# An antibody Fv against an Edaphobacter HPt domain-containing protein

The target is an HPt domain-containing protein from Edaphobacter: MERGHVRPSAGDSLHLSALELILELIMDQKTEAKVDHLIAELWRKNLPSLRDRLDMLDRAAAEAASGKLTEATRAEAQSIAHKLAGNLGMFGYPKGSEVASKMEHALKTPTSETLLTLTELAKQLRQTLPGL

The starting Fv, numbered sequentially along each chain: VH: EVQLVESGGGLVQPDGSLRLSCAVSGYSSIDLDSMNWIRQAPGKGLEWVASVYFTGSIYYNPSVKGRITISRDDSKNTFYLQMNSLRAEDTAVYYCARFDLSGDGIAFDVWGQGTLVTVSS VL: DIQLTQSPSSLSASVGDRVTITCRASQSISEDGKNYLNWYQQKPGKAPKLLIYAASKLQSGVPSRFSGSGSGTDFTLTISSLQPEDFATYYCQQYYDLPYTFGQGTKVEIK

Structure prediction before any mutation:
Amino acid sequence: MERGHVRPSAGDSLHLSALELILELIMDQKTEAKVDHLIAELWRKNLPSLRDRLDMLDRAAAEAASGKLTEATRAEAQSIAHKLAGNLGMFGYPKGSEVASKMEHALKTPTSETLLTLTELAKQLRQTLPGL
Amino acid sequence: EVQLVESGGGLVQPDGSLRLSCAVSGYSSIDLDSMNWIRQAPGKGLEWVASVYFTGSIYYNPSVKGRITISRDDSKNTFYLQMNSLRAEDTAVYYCARFDLSGDGIAFDVWGQGTLVTVSS
Amino acid sequence: DIQLTQSPSSLSASVGDRVTITCRASQSISEDGKNYLNWYQQKPGKAPKLLIYAASKLQSGVPSRFSGSGSGTDFTLTISSLQPEDFATYYCQQYYDLPYTFGQGTKVEIK
């Protein structure tokens, strides 16, 4: 197998998509304790960005509940939910991953009925990640 | 803040089994850590036994391979050490210790008070 | 396995003395400017207590008379002015590779 992942050229901080690529590379290799230490370092460095993204999801849920959700906010929230669904299990939060996946589905094919679920899902998501 | 309490030690016959517990309290945020068992035979030094990491990864000292299993019960914030086929050399105080991964260095920063396991004929 | 050898195995010292304990690793436990070496204090009947992490960083709540230095294979714990509560056994510990290992300990006694 000669195909490798594209190496990120990012600067001092990792974007969520770059983190996802790095995590996929790690999963292709055999796991050892040094890898667990690297995963912890990557999570810690991305924690401020994670807080901002959870705040964005809360705002999208509030806008959906009041009927004010724009397409720009919906698309951004969907992208955040998608990435969280893929990654939270790796960081020890598989229930959060499940909730994020439900949020992604509600945002991907929005109806008035599915958008009403977002407030409860956003609440549930934070409950899986105490202290954020 | 984080506190660890071991239990389950006692007197056991050779080739017997025993399950140790480590109850964890005081988690308040993202817990980037591993929970570890470290033992100390009477009058001897410290020996690392096993780890379970926040990722779910598990590691064992080769000296206990095949006889000891570490596990966790997320619903009870409790970690276990199942010990089988016990031998005299397993006599020790067993400590539960947290290996903190969230800072600028990694160390066993929190320890329980230990539980004594005595294997005697 | 990475073996850690402490020197001396025991020592006697008076209150106020400067005490130095060394830890030698069987291979380098430093990489990319990081030192994978910690120091612990243990009193009889008690659990170990973290003193120094990353070879030289003082754990919160530990008195400033404790300091650590070194890199590669050679590390030192120093107590600048020994106090009565410092009579204990001291252990170095590496986490560069599995299995994680401790030194054999250095017992510091009052005399």

Every structure and effect on binding described here is a computational prediction, plausible but unmeasured.

## CDR-H1, CDR-H3 and CDR-L1

If heavy-chain S34D/I106Y and light-chain D32E were made, predicted binding would be severely compromised. Of the original residues, only heavy-chain I106 holds a steady contact, against target H37. The variant cannot be placed reliably, so contacts cannot tell us which substitution is responsible. The starting design remains the incumbent.

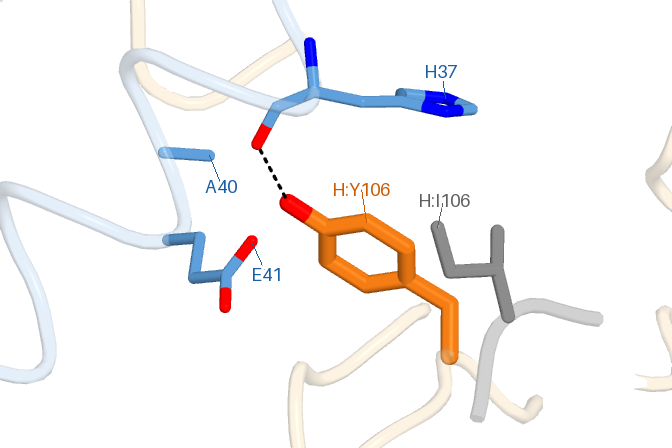
Heavy-chain I106Y beside target H37, A40 and E41, with the old side chain gray, the new one orange and target residues blue. Here and below, any dashes link polar atoms that lie close in one sampled model; the description keeps to bonds found in a majority of the models.

For heavy-chain S28Y/S29P/I106D, modelled binding deteriorates relative to the incumbent. The serines only graze the target around P130; the new tyrosine finds no stable partner, and the proline just brushes target T128. Aspartate gives up the isoleucine's packing against target H37, and the pose shifts, bringing heavy-chain F99 onto that histidine. A small charged group may cover the ring poorly, though its effect is not isolated here.

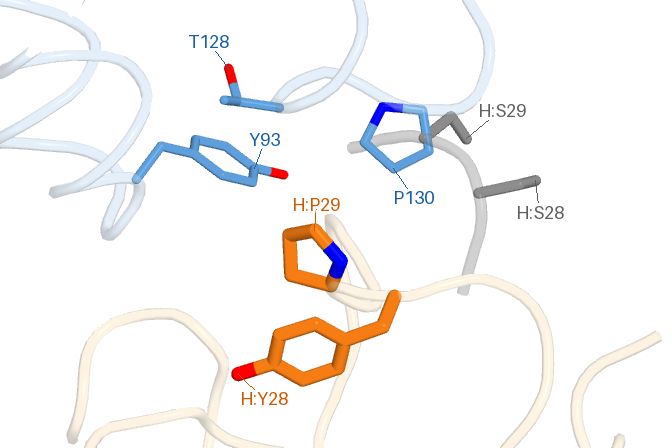
Heavy-chain S28Y/S29P near target Y93, T128 and P130, with the old binder superposed on the new pose.

Given heavy-chain L32K/I106Y, we would expect improved binding. Where leucine rests only on target W43, lysine lies against A40, W43 and Y93 and hydrogen-bonds to Y93 and the F91 backbone. Its long hydrocarbon stem plausibly suits the aromatic surface while delivering an amine to the polar groups beyond. Nearby, the backbones of heavy-chain S29 and I30 gain hydrogen bonds to target Y93 and W43, respectively.

Heavy-chain Y106 keeps the packing against target H37 and bonds to its backbone, and light-chain Y100 also bonds to that histidine. Either substitution could supply the gain, and both pass into the new incumbent.

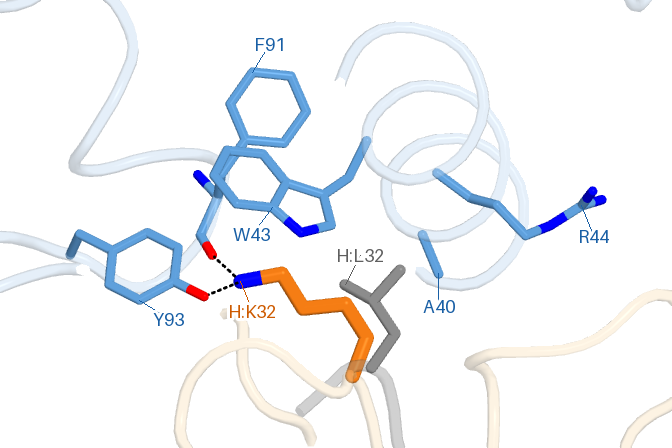
Heavy-chain L32K among target A40, W43, R44, F91 and Y93.

## CDR-H2 and the helix around target D36

Heavy-chain Y53L/Y59L is computed to bind more weakly. Between them, the tyrosines cover target E32, A33, D36 and H37 with both packing and hydrogen bonds. Leucine has neither their reach nor their hydroxyl: heavy-chain L53 keeps only target D36, and L59 meets target Q29 instead. The light chain also loses its hydrogen bond and salt bridge to target K34. This polar stretch seems to need more than hydrophobic cover.

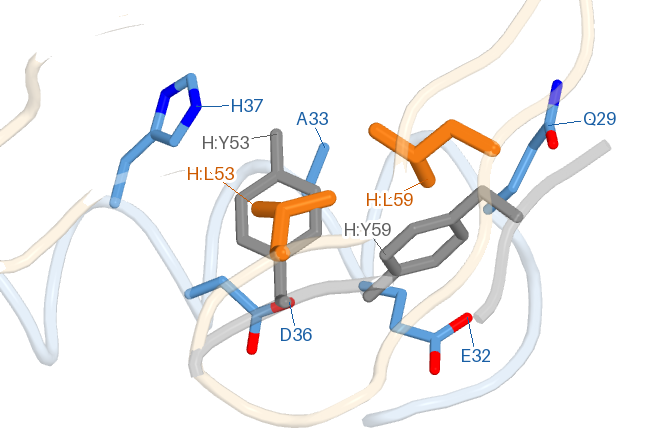
Heavy-chain Y53L/Y59L along target Q29, E32, A33, D36 and H37.

## CDR-H1 and the light-chain loops

If heavy-chain I30L/K32L were introduced, predicted binding would suffer. Residue 30 leaves target W43 and L132 for Y93 and T128 to P130, losing its backbone bond to W43. Leucine at 32 retains only target W43, without the lysine's hydrogen bonds. New backbone bonds from CDR-H3 to target R44 apparently do not compensate.

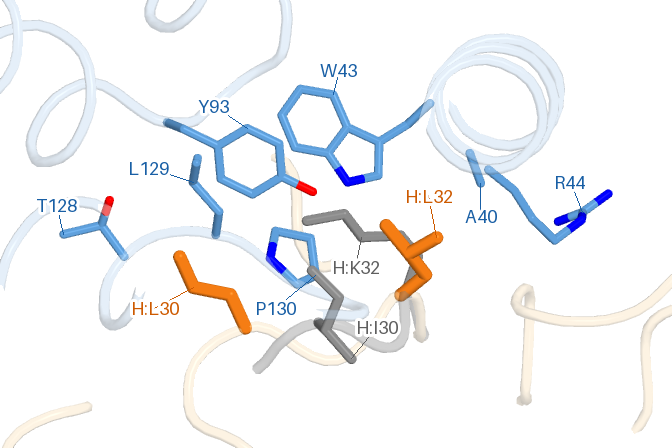
Heavy-chain I30L/K32L near target W43, Y93 and T128 to P130, with the old binder superposed on the new pose.

With heavy-chain K32L and light-chain K34N, modelled binding falls below the incumbent's. The leucine contacts target A40, W43 and R44, but the bonds to F91 and Y93 disappear, as do the neighbouring CDR-H1 backbone bonds. The light-chain substitution removes a salt bridge to target E41, so either lysine could account for the loss.

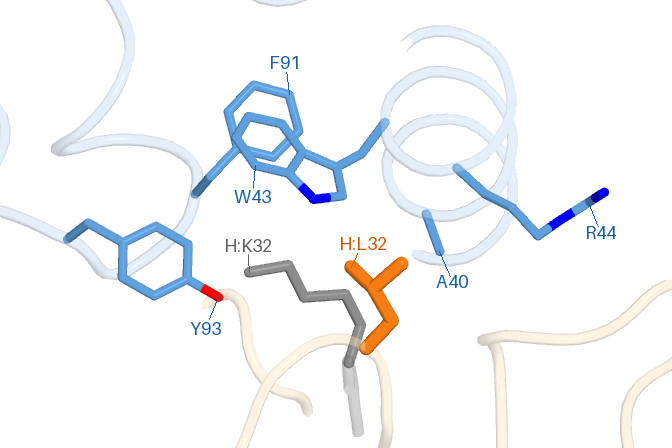
Heavy-chain K32L among target A40, W43, R44, F91 and Y93.

Given heavy-chain S28N/S29G and light-chain D97E, the expectation is stronger binding. Heavy-chain N28 only skims target P130 and G131, while G29 preserves the backbone bond to target Y93, which needs no side chain. The longer light-chain E97 moves its salt bridge from target K34 to K30, and light-chain L98 gains a backbone bond to that same K30. Some contacts lapse, including bonds from heavy-chain Y59 and Y106 to the target backbone. The new charge pairing or glycine's conformational freedom may outweigh these losses; all three substitutions join the incumbent.

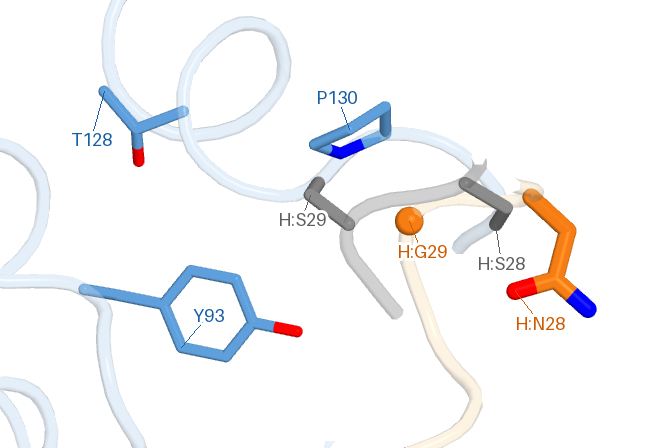
Heavy-chain S28N/S29G beside target Y93, T128 and P130.

## The heavy-chain loops across the helical face

Heavy-chain I30F/F54V is computed to bind far more weakly. In the incumbent, I30 sits against target G131 and L132, and F54 covers the hydrophobic patch of target I39, A40 and F91. No dependable pose emerges for the variant, so crowding by the new phenylalanine and a gap left by valine are only possibilities.

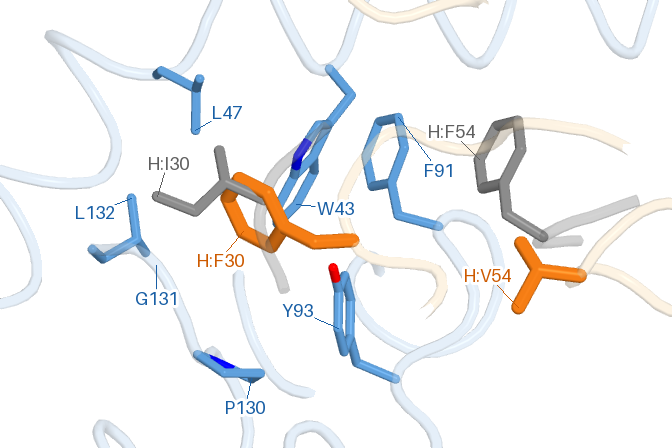
Heavy-chain I30F/F54V with target W43, L47, F91, Y93 and P130 to L132.

Were heavy-chain Y59W/Y106H made, predicted binding would decline. Tryptophan keeps the packing against target E32 and A33 and the bond to D36, and adds Q29, but loses the bond to the E32 backbone. Histidine still lies against target H37, which regains a bond from light-chain Y100, while light-chain L98 loses its packing with target K30. These mixed changes do not clearly explain the result.

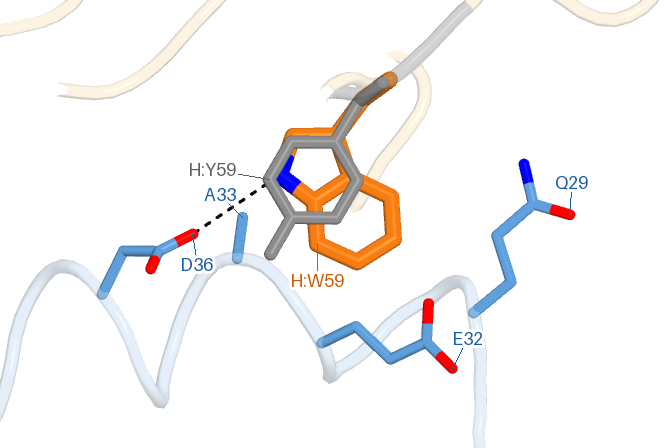
Heavy-chain Y59W against target Q29, E32, A33 and D36.

For heavy-chain T55A/G103Q, modelled binding improves on the incumbent. Alanine surrenders the threonine's hydrogen bond to target D36 and its packing with D36 and I39, and merely brushes G89, M90 and G92. However, heavy-chain F54 now reaches target D36, I30 adds target P130, and Q103 bonds through its backbone to target R44. Perhaps the smaller residue lets CDR-H2 settle, or replacing glycine steadies CDR-H3. Both substitutions are carried forward.

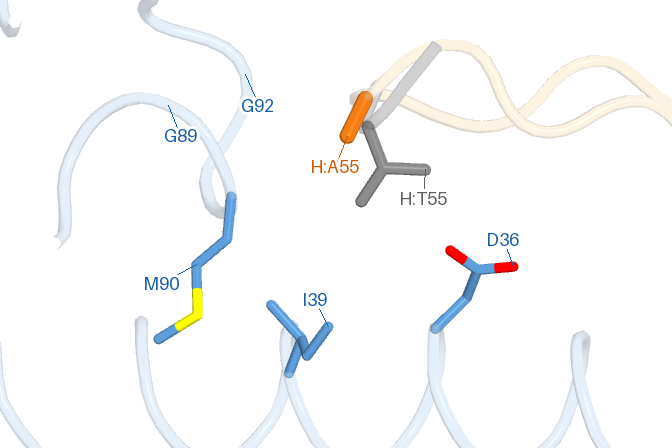
Heavy-chain T55A near target D36, I39, G89, M90 and G92.

## CDR-H2 and CDR-L3

Given heavy-chain Y53R/Y59L and light-chain Y96N, we would expect greatly diminished binding. The heavy-chain tyrosines supply packing and hydrogen bonds along target E32 to H37, whereas light-chain Y96 bonds to target K34 through its backbone. There is no trustworthy pose to inspect, but an arginine placed near acidic target D36 evidently does not rescue this combination.

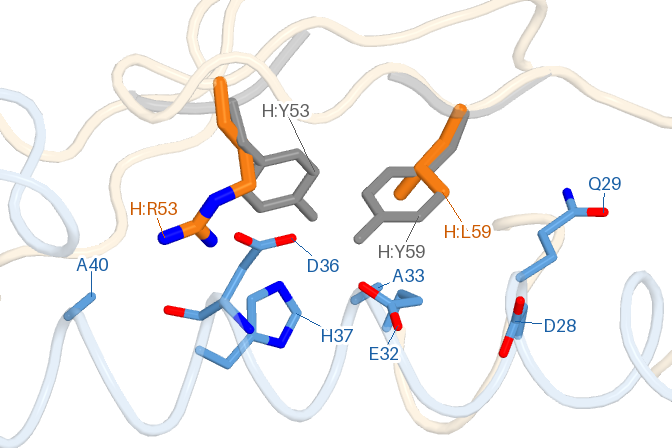
Heavy-chain Y53R/Y59L, superposed on the earlier pose, beside target E32, A33, D36 and H37.

The computed result for heavy-chain F54L/Y59D is much weaker binding. Leucine replaces a ring spanning target D36, I39, A40 and F91, and aspartate puts a negative charge where tyrosine meets target E32 and D36. Poorer packing and charge repulsion are reasonable suspects, although the variant's placement is too uncertain to confirm either.

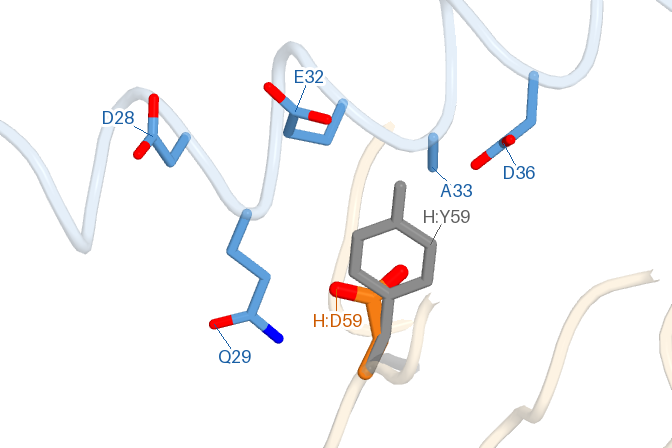
Heavy-chain Y59D, superposed on the earlier pose, near target D28, Q29, E32, A33 and D36.

## The heavy chain around target W43 and R44

If heavy-chain K32L/A55T/Q103G were made, predicted binding would drop sharply. Threonine recovers target D36 and I39, and glycine keeps the backbone bond to target R44. Leucine, however, loses target F91 and Y93, and the backbone bonds from heavy-chain G29 and I30 vanish. This variant differs from the previous incumbent only by K32L yet falls further behind the current one, suggesting that the lysine itself matters.

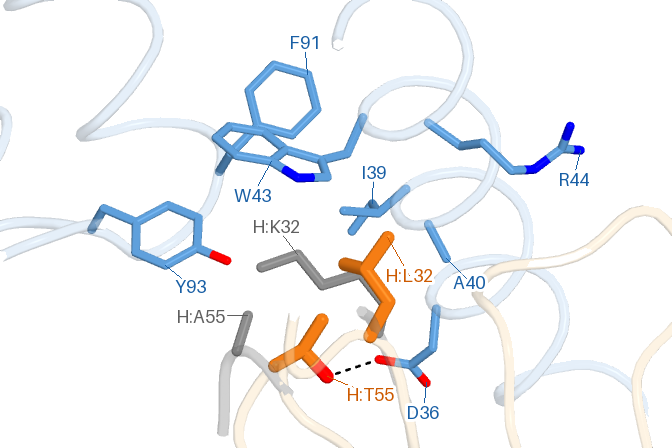
Heavy-chain K32L/A55T with target D36, I39, A40, W43, F91 and Y93.

With heavy-chain G29S/K32L/Q103G, modelled binding deteriorates greatly against the incumbent. Serine lacks the backbone bond to target Y93, leucine keeps only target A40 and W43, and glycine scarcely reaches target R44. Every variant restoring heavy-chain L32 loses the bond from residue 29, so the lysine probably helps position the surrounding loop.

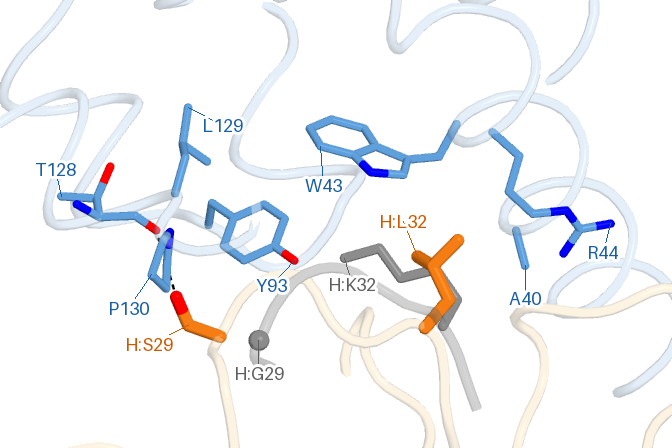
Heavy-chain G29S/K32L near target A40, W43, R44, Y93 and P130.

## The whole interface

The best design carries heavy-chain S28N/S29G/L32K/T55A/G103Q/I106Y and light-chain D97E. It has a confidently modelled interface and is predicted to bind far better than the start.

Its sequence: VH: EVQLVESGGGLVQPDGSLRLSCAVSGYNGIDKDSMNWIRQAPGKGLEWVASVYFAGSIYYNPSVKGRITISRDDSKNTFYLQMNSLRAEDTAVYYCARFDLSQDGYAFDVWGQGTLVTVSS VL: DIQLTQSPSSLSASVGDRVTITCRASQSISEDGKNYLNWYQQKPGKAPKLLIYAASKLQSGVPSRFSGSGSGTDFTLTISSLQPEDFATYYCQQYYELPYTFGQGTKVEIK

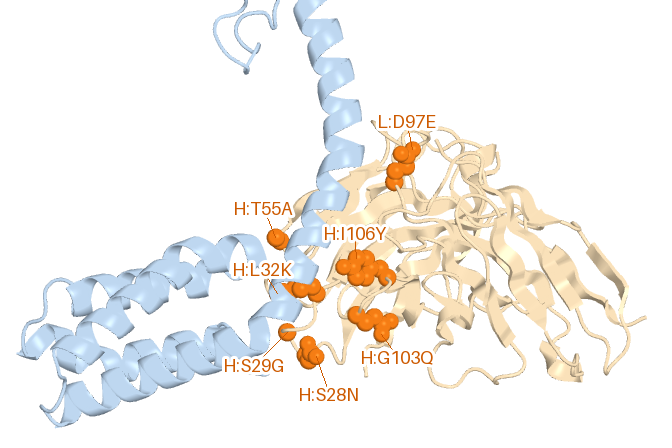
The final complex, with the target pale blue, the binder pale orange and side chains that differ from the start as orange spheres.

The predictions favor side chains that combine packing with hydrogen bonding. The clearest case is lysine at heavy-chain 32, lying along target W43 and bonding to F91 and Y93, with heavy-chain G29 and I30 adding backbone bonds. In CDR-H2 they favor tyrosines at 53 and 59 along target E32 to H37, and phenylalanine at 54 over target I39, A40 and F91. Heavy-chain Y106 against target H37, a small residue at heavy-chain 55, CDR-H3 backbone bonds to target R44 and light-chain glutamate 97 beside target K30 complete the preferred arrangement. Apart from the lysine, these preferences rest on substitutions made in groups.

The predictions disfavor leucine at heavy-chain 32, aliphatic replacements for the CDR-H2 rings and, more tentatively, aspartate at heavy-chain 59 or 106.